Substitutions in a minibinder against molybdopterin synthase

Our target is the catalytic subunit of bacterial molybdopterin synthase: MTNGYVSAAEFDCLELYRSFLEQETDLTGTVVMHHGRVKRPGKQVPDFSSVELKPLAFDLDSRMRAIAEQAKTQFKLNQVLVVHRLGIINACDTVLLAVVSGATRDRCFAACSWIVDEIKREEFIQLIEHP

We start from this 72-residue minibinder: SYQEQAEEIKKLLTEKNYKEAAKLLKELQKEFDALRSAGDPRREEARKAIKGIYLFAAKNGKRDALEKAYNQ

Folding the sequences together gives this model.
Amino acid sequence: MTNGYVSAAEFDCLELYRSFLEQETDLTGTVVMHHGRVKRPGKQVPDFSSVELKPLAFDLDSRMRAIAEQAKTQFKLNQVLVVHRLGIINACDTVLLAVVSGATRDRCFAACSWIVDEIKREEFIQLIEHP
Amino acid sequence: SYQEQAEEIKKLLTEKNYKEAAKLLKELQKEFDALRSAGDPRREEARKAIKGIYLFAAKNGKRDALEKAYNQ
């Protein structure tokens, strides 16, 4: 599986991870999950009451999928899943799930880091902290 | 340059030419995707230009019309 998308609805990270593992073959030596959560203190508003994940670009699903596909090719991965939350959420809520699998752990660790950094670099979703 | 392309798109938005603005924005985003795939450092300039277009459209009440044209 190689997929990327955005969701205005809450998504179940453990169910997504379970489904990801069920699609694995014996070619995979490592699976890495990055679970990004809203944390305090905030960078804009240290004691924020909520966080808004606001679309900037129009084609967010396509952009997220493109990052997943490039990660798969660049790091020689077997599967990639990237899911980013949209909307107004609270501390401790999930922002981002990125799951990668591949033959070796070095590729998978590098890929997960690259995916998170690329999402932040592209800035197609604004994070706004509300007092 | 990518910034010059962004300024042309902003001019089209001011003129309410959303169809042409959306076309040029798609072309610029396709160029960004190619730069990213190639690892070309010019992708940062393209990213900033694209971000500027989206922020301009939102600030000037053009976002909904541009998005509608973009999705056609």
């Amino acid at each position: 599986m190689t997929n990327g998308y955005v969701s205005a609805a809450e998504f179940d990270c453990l169910e997504l991870y379970r489904s990801f593992l069920e699609q694995e073959t014996d070619l995979t030596g490592t699976v890495v999950m990055h679970h990004g959560r809203v944390k305090r203190p905030g960078k804009q508003v240290p004691d924020f009451s909520s966080v808004e994940l606001k679309p900037l670009a129009f084609d967010l699903d396509s952009r997220m999928r493109a990052i997943a596909e490039q990660a798969k090719t660049q790091f020689k991965l077997n599967q990639v899943l990237v899911v980013h939350r949209l909307g107004i959420i609270n501390a401790c809520d999930t922002v981002l799930l990125a799951v990668v699998s591949g033959a070796t752990r070095d590729r998978c660790f590098a890929a997960c880091s690259w995916i998170v950094d690329e999402i932040k670099r592209e800035e197609f979703i604004q994070l706004i902290e509300h007092p | 340059s990518y910034q010059e392309q962004a300024e042309e798109i902003k001019k089209l938005l001011t003129e309410k030419n959303y169809k042409e603005a959306a076309k040029l924005l798609k072309e610029l985003q396709k160029e960004f995707d190619a730069l990213r795939s190639a690892g070309d450092p010019r992708r940062e300039e393209a990213r900033k230009a694209i971000k500027g277009i989206y922020l301009f459209a939102a600030k000037n009440g053009k976002r909904d019309a541009l998005e509608k044209a973009y999705n056609q």

All structures and binding effects here are computed, not measured.

The starting design is our reference, and the first mutant carries E44->Q and R47->Y. Binder E44 grazes target R121, while R47 hydrogen-bonds to that residue's backbone, rests on target E122 and forms a salt bridge with E123. For this binder, the pair is predicted to be binding-neutral. Y47 lies against target E122, E123 and F124 and bonds to the E123 backbone, perhaps offsetting the lost bridge. We keep the reference.

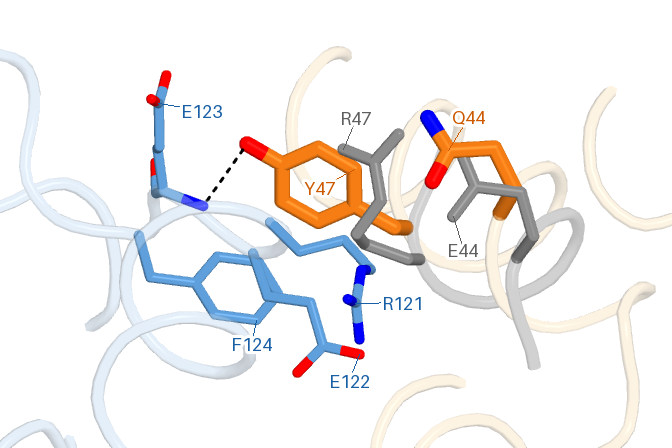
R47->Y and E44->Q by target R121 to F124, with old side chains gray, new ones orange and target residues blue. These views use one predicted model apiece and draw its polar contacts as dashes; the text follows the consensus of the predictions, so the two can differ.

Next come E44->S and K51->Y, where the lysine pairs with target E123. Against the reference, this mutant ranks far lower for predicted binding. Y51 touches target L56 and E123, but the salt bridge is gone and binder L55 leaves L56. Those losses may explain the drop.

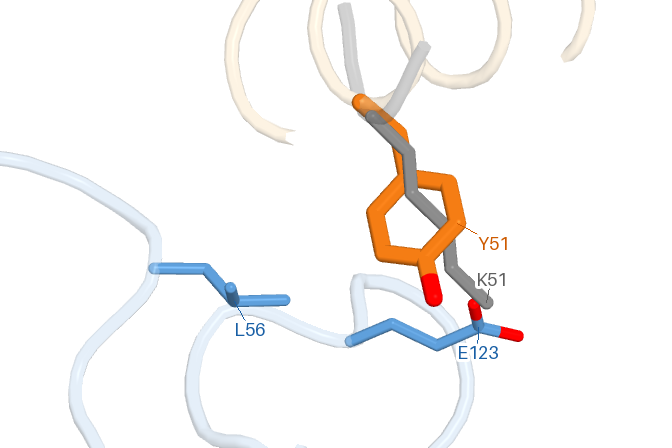
K51->Y beside target L56 and E123.

Consider R36->Y, L66->Y and E67->W. Binder R36 hydrogen-bonds to target Q70 and pairs with E122, while the other two lean on target F58. Modelled binding worsens sharply, and no reliable pose emerges. Possibly two bulky rings crowd F58.

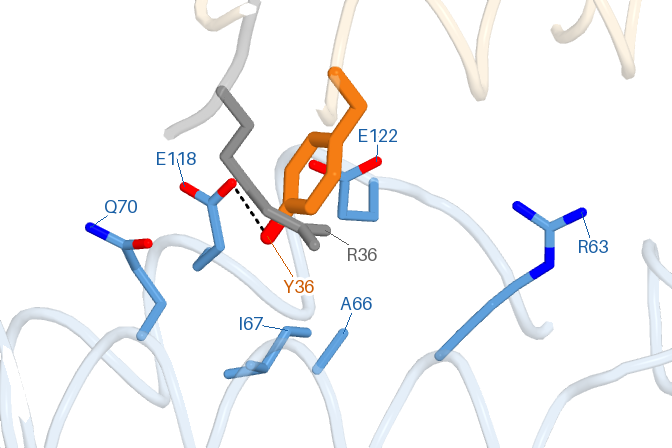
R36->Y among target R63, Q70, E118 and E122.

Now we take Q29->K and F32->L in helix 2. The glutamine brushes target D59 and R63, and the phenylalanine rests on target E122. This mutant loses predicted affinity. K29 pairs with D59 but sits near the positive R63, and L32 hardly reaches E122, so repulsion and thinner packing could both contribute.

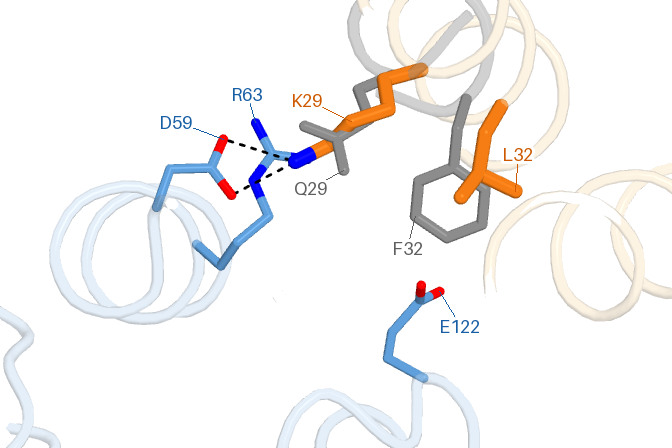
Q29->K and F32->L near target D59, R63 and E122.

With Y54->V and R63->Y, we replace a ring covering target L56, A57 and F58, and an arginine that bonds to the L56 backbone and flanks F58. Computed binding is badly impaired. V54 misses A57, and Y63 keeps F58 without the hydrogen bond. The small valine probably covers this loop poorly.

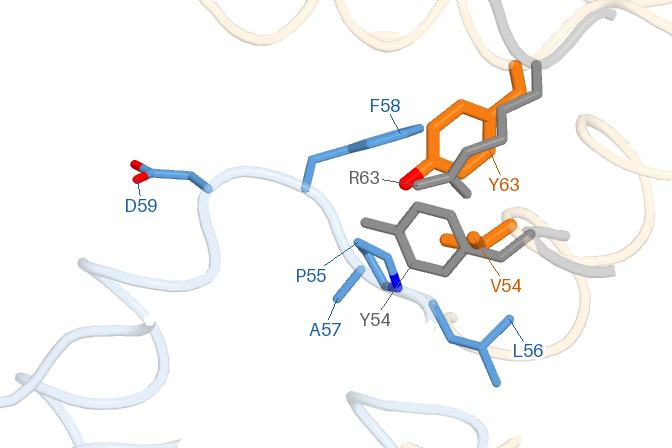
R63->Y and Y54->V along target P55 to D59.

L66->E and E67->D alter two helix 4 residues lying against target F58. Together they are predicted to hinder binding greatly, leaving the binder's placement uncertain. A carboxylate in place of leucine would likely be costly to bury against an aromatic ring.

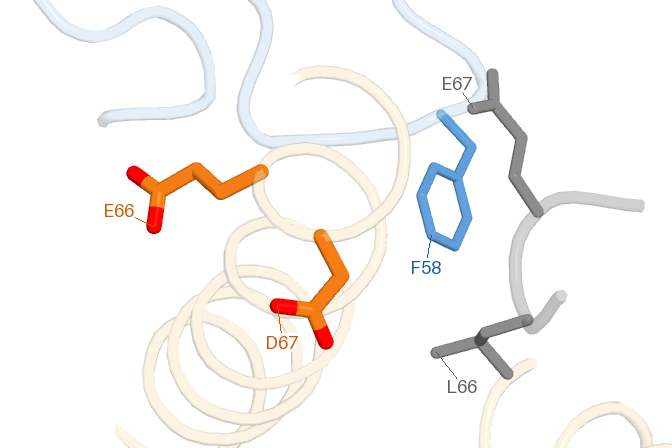
L66->E and E67->D by target F58, with the mutant laid onto the reference pose.

We turn to F32->L, D33->K and L66->Y, whose original residues meet target E122, R63 and F58, respectively. This mutant ranks far below the reference for predicted binding. With no dependable pose, contacts cannot tell us why, though F32->L and L66->Y have each appeared in an earlier setback.

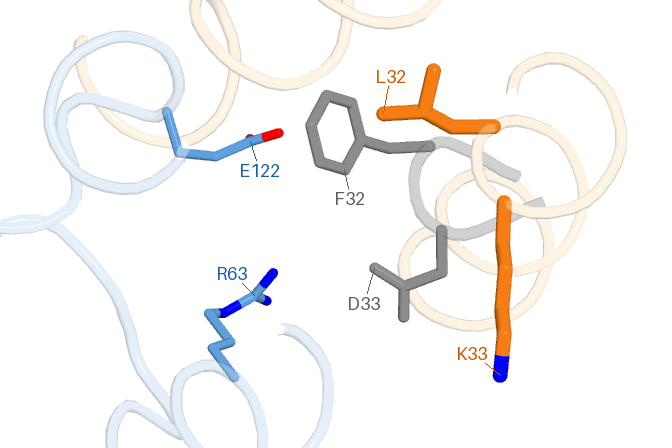
F32->L and D33->K near target R63 and E122.

Consider S37->G and R43->E. The serine skims target Q70, and the arginine pairs with target E118 while lying against R121. The prediction leaves binding about where it was. E43 now faces a like charge in E118, but binder Q29 gains a hydrogen bond to target R63 and binder R36 reaches target W114, which may compensate.

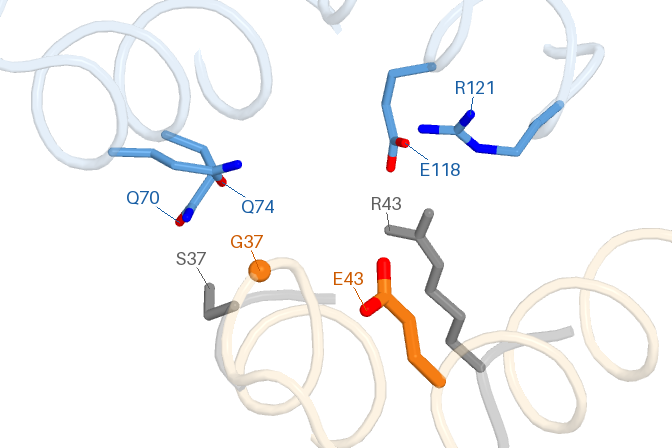
R43->E and S37->G with target Q70, Q74, E118 and R121.

Next we combine F32->H, A58->E and R63->Y. Binder F32 touches target E122, A58 has no steady partner, and binder R63 holds target L56 and F58. The mutant roughly keeps its predicted affinity. H32 only grazes E122, but E58 pairs with target K54 and Y63 bonds to the backbone of target A57. Since Y63 is tolerated here, Y54->V looks the likelier cause of that earlier drop.

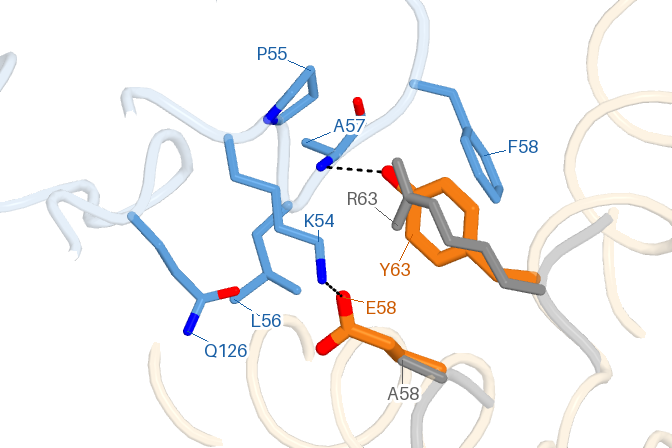
R63->Y and A58->E along target K54 to F58.

Of E15->D, F32->Y and I53->V, only the second replaces a contact residue, the ring on target E122. Modelled binding is preserved. Y32 adds a hydrogen bond to E122, perhaps balanced by binder R36 losing some hold on target Q70 and E122. The starting design remains our reference.

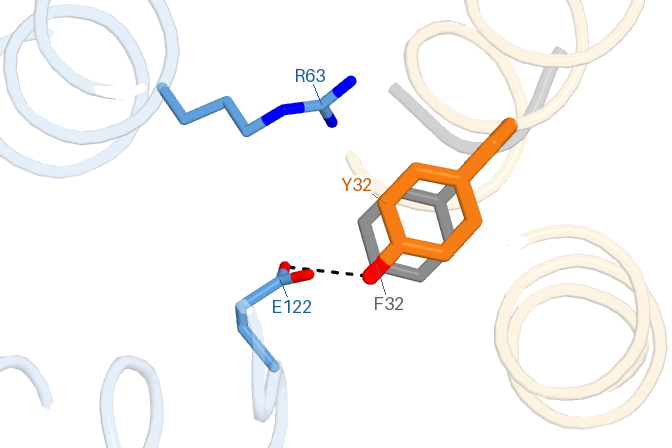
F32->Y beside target R63 and E122.

L25->P, F32->M and Y54->M change residues that rest on target F58, on E122 and on the L56 to F58 loop, respectively. For this binder, the set is predicted to hinder binding severely. No trustworthy pose results. Proline may disrupt helix 2 just as two aromatic contacts are removed.

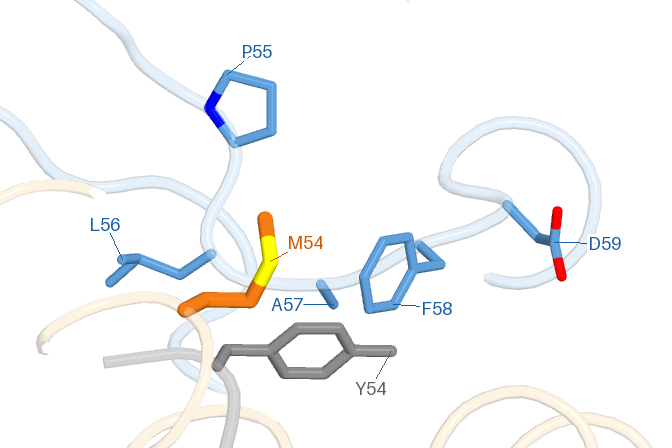
Y54->M by target P55 to D59.

Now we try F32->R and R36->F. Both old residues touch target E122, and R36 also bonds to target Q70 while sitting near the positive target R63. Against the reference, this mutant ranks far higher for predicted binding. F36 settles onto target A66, I67, Q70 and W114, while R32 pairs with target D59 and lies along R63. That largely nonpolar patch probably suits a phenyl ring better than a charge, although the substitutions are not tested separately. We carry both forward as the new reference.

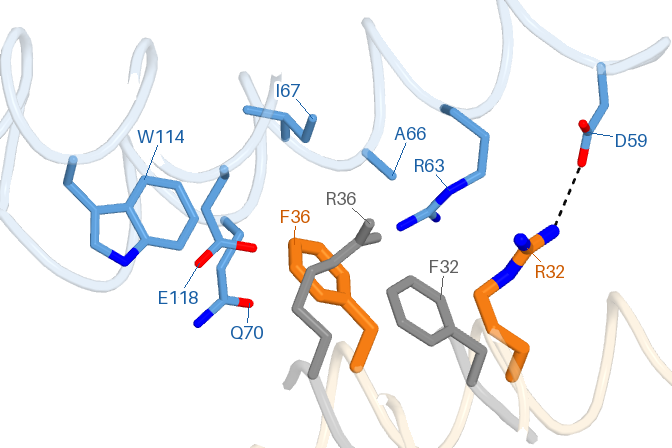
R36->F and F32->R with target D59, R63, A66, I67, Q70 and W114.

On this background come R32->Y, R42->E and A58->E. Only R32 has steady partners, target D59 and R63. Computed binding worsens greatly. Y32 trades the D59 bridge for a hydrogen bond to target E122, E58 pairs with target K54, and binder Y54 loses a bond to the backbone of target F58. These mixed changes single out no cause.

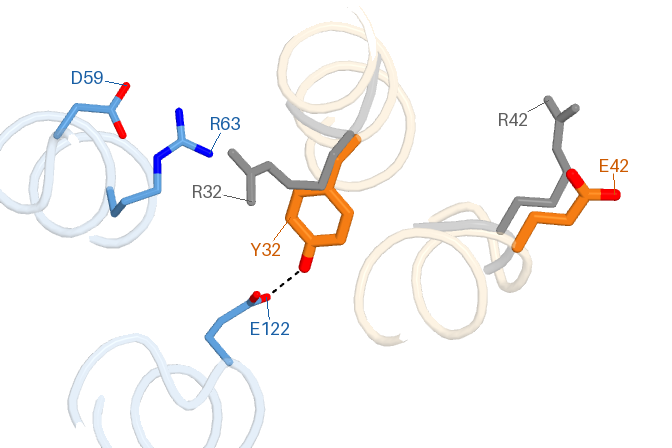
R32->Y and R42->E with target D59, R63 and E122.

Q29->E and E67->Q swap amide and acid at a residue grazing target D59 and another resting on target F58. The mutant loses much of its predicted affinity. Q67 retains its contact, but E29 puts negative charge beside D59. Repulsion may shift the binder, since its F36 leaves target I67 and its Y54 loses the backbone bond.

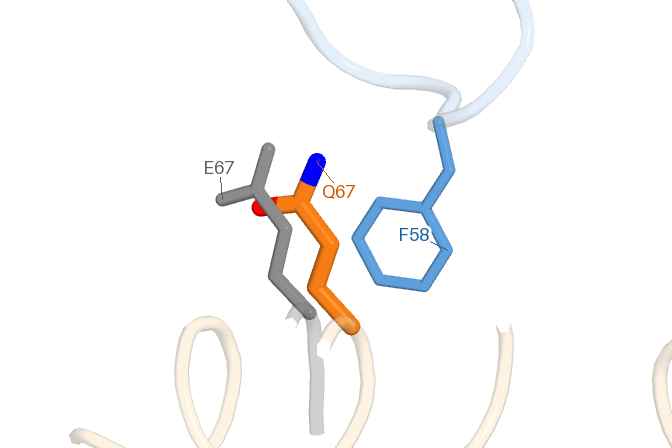
E67->Q beside target F58.

With F36->S and L66->M, we replace the ring on the target's W114 patch and the leucine on target F58. Predicted binding is heavily impaired. M66 still meets F58, whereas S36 merely brushes target Q70 and binder R32 abandons target D59. Uncovering the nonpolar patch seems the likeliest cost.

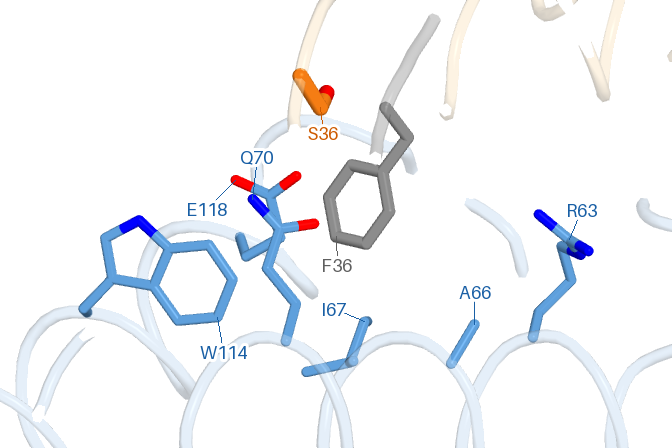
F36->S facing target A66, I67, Q70 and W114.

Next are R32->S, E44->Y and E67->D. The old residues respectively pair with target D59, skim R121 and lean on F58. The combination is predicted to hinder binding strongly, with no convincing pose to inspect. Shorter side chains at binder positions 32 and 67 may fall short of their partners.

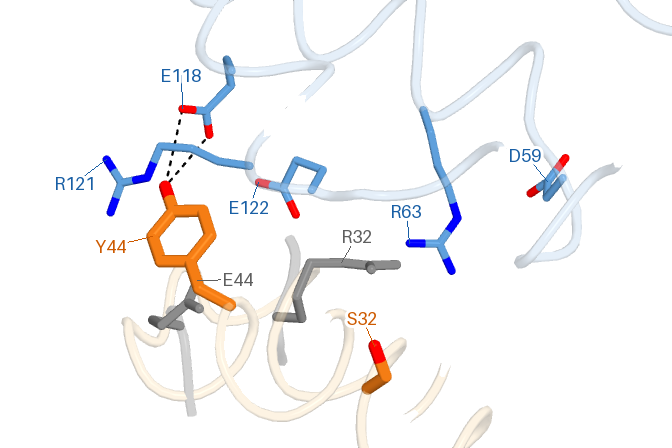
E44->Y and R32->S with target D59, R63, R121 and E122.

We now combine R32->Y, S37->K and K68->E. The arginine engages target D59 and R63, the serine grazes target Q70, and the lysine has no steady contact. This mutant ranks above the reference for predicted binding and replaces it, with all three substitutions kept. Y32 nestles against target R63, E122 and F124 and hydrogen-bonds to E122, while K37 and E68 add no firm contacts. The fuller packing may help, but R32->Y also appears in a far poorer mutant, so its companions seem to matter.

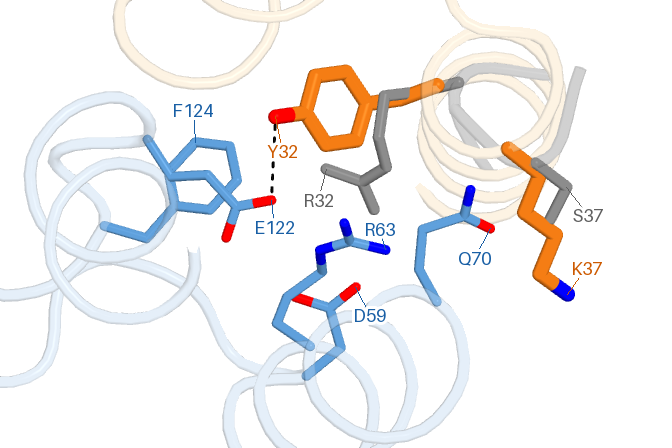
R32->Y and S37->K with target D59, R63, Q70, E122 and F124.

Consider Y32->Q, K37->E and E67->F, which replace that tyrosine, the lysine skimming target Q70 and the glutamate on target F58. Modelled binding worsens sharply. F67 still touches F58, but Q32 scarcely reaches target R63 or E122, and binder R47 loses its bridge to target E123. Removing the tyrosine may loosen this whole region.

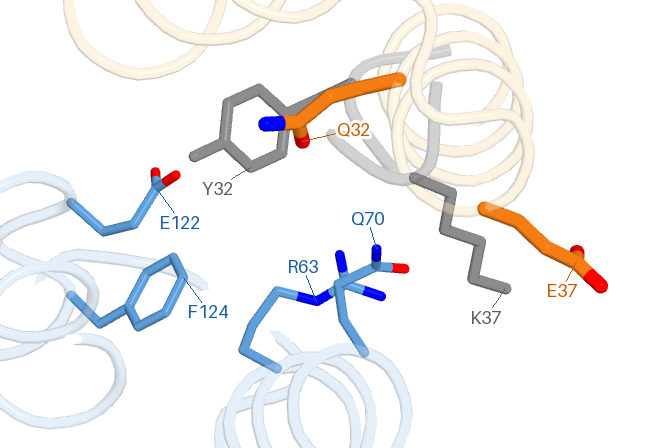
Y32->Q and K37->E with target R63, Q70, E122 and F124.

The best design overall therefore carries F32->Y, R36->F, S37->K and K68->E, and ranks far above the start for predicted binding, with a confidently modelled interface. Here is its sequence: SYQEQAEEIKKLLTEKNYKEAAKLLKELQKEYDALFKAGDPRREEARKAIKGIYLFAAKNGKRDALEEAYNQ

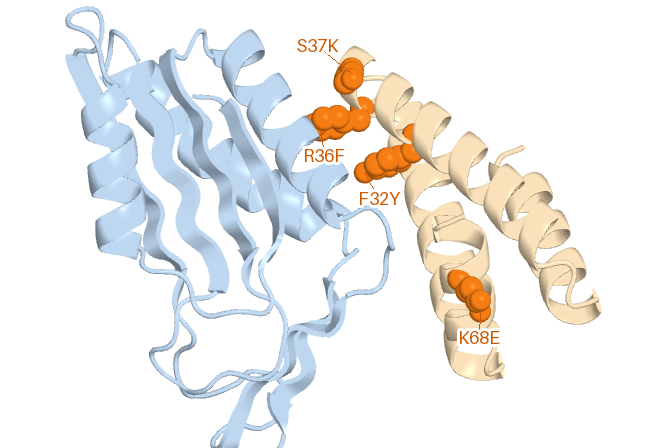
The final complex, with the target pale blue, the binder pale orange and side chains that differ from the start as orange spheres.

So what does this target want? On binder helix 2, the predictions favor a nonpolar ring at position 36 to cover target A66, I67 and W114. At position 32 they favor, in suitable company, a tyrosine that both packs and hydrogen-bonds to target E122, with binder D33 next door pairing with target R63.

On helix 3, the favored design presents R43, R47 and K51 to the target's acidic E118, E122 and E123, though binder positions 43 and 47 each tolerate a replacement when other contacts appear. Around the target's L56 to F58 loop, it keeps aromatic Y54 and nonpolar L55 and L66, supported by its own R63, E67 and Y70.

Because every mutant combines substitutions, the warnings are inferences. The predictions disfavor small side chains at binder positions 36 and 54, a charge at 29, tyrosine at 51, an acid or bulky ring at 66, replacement of E67, and proline within helix 2.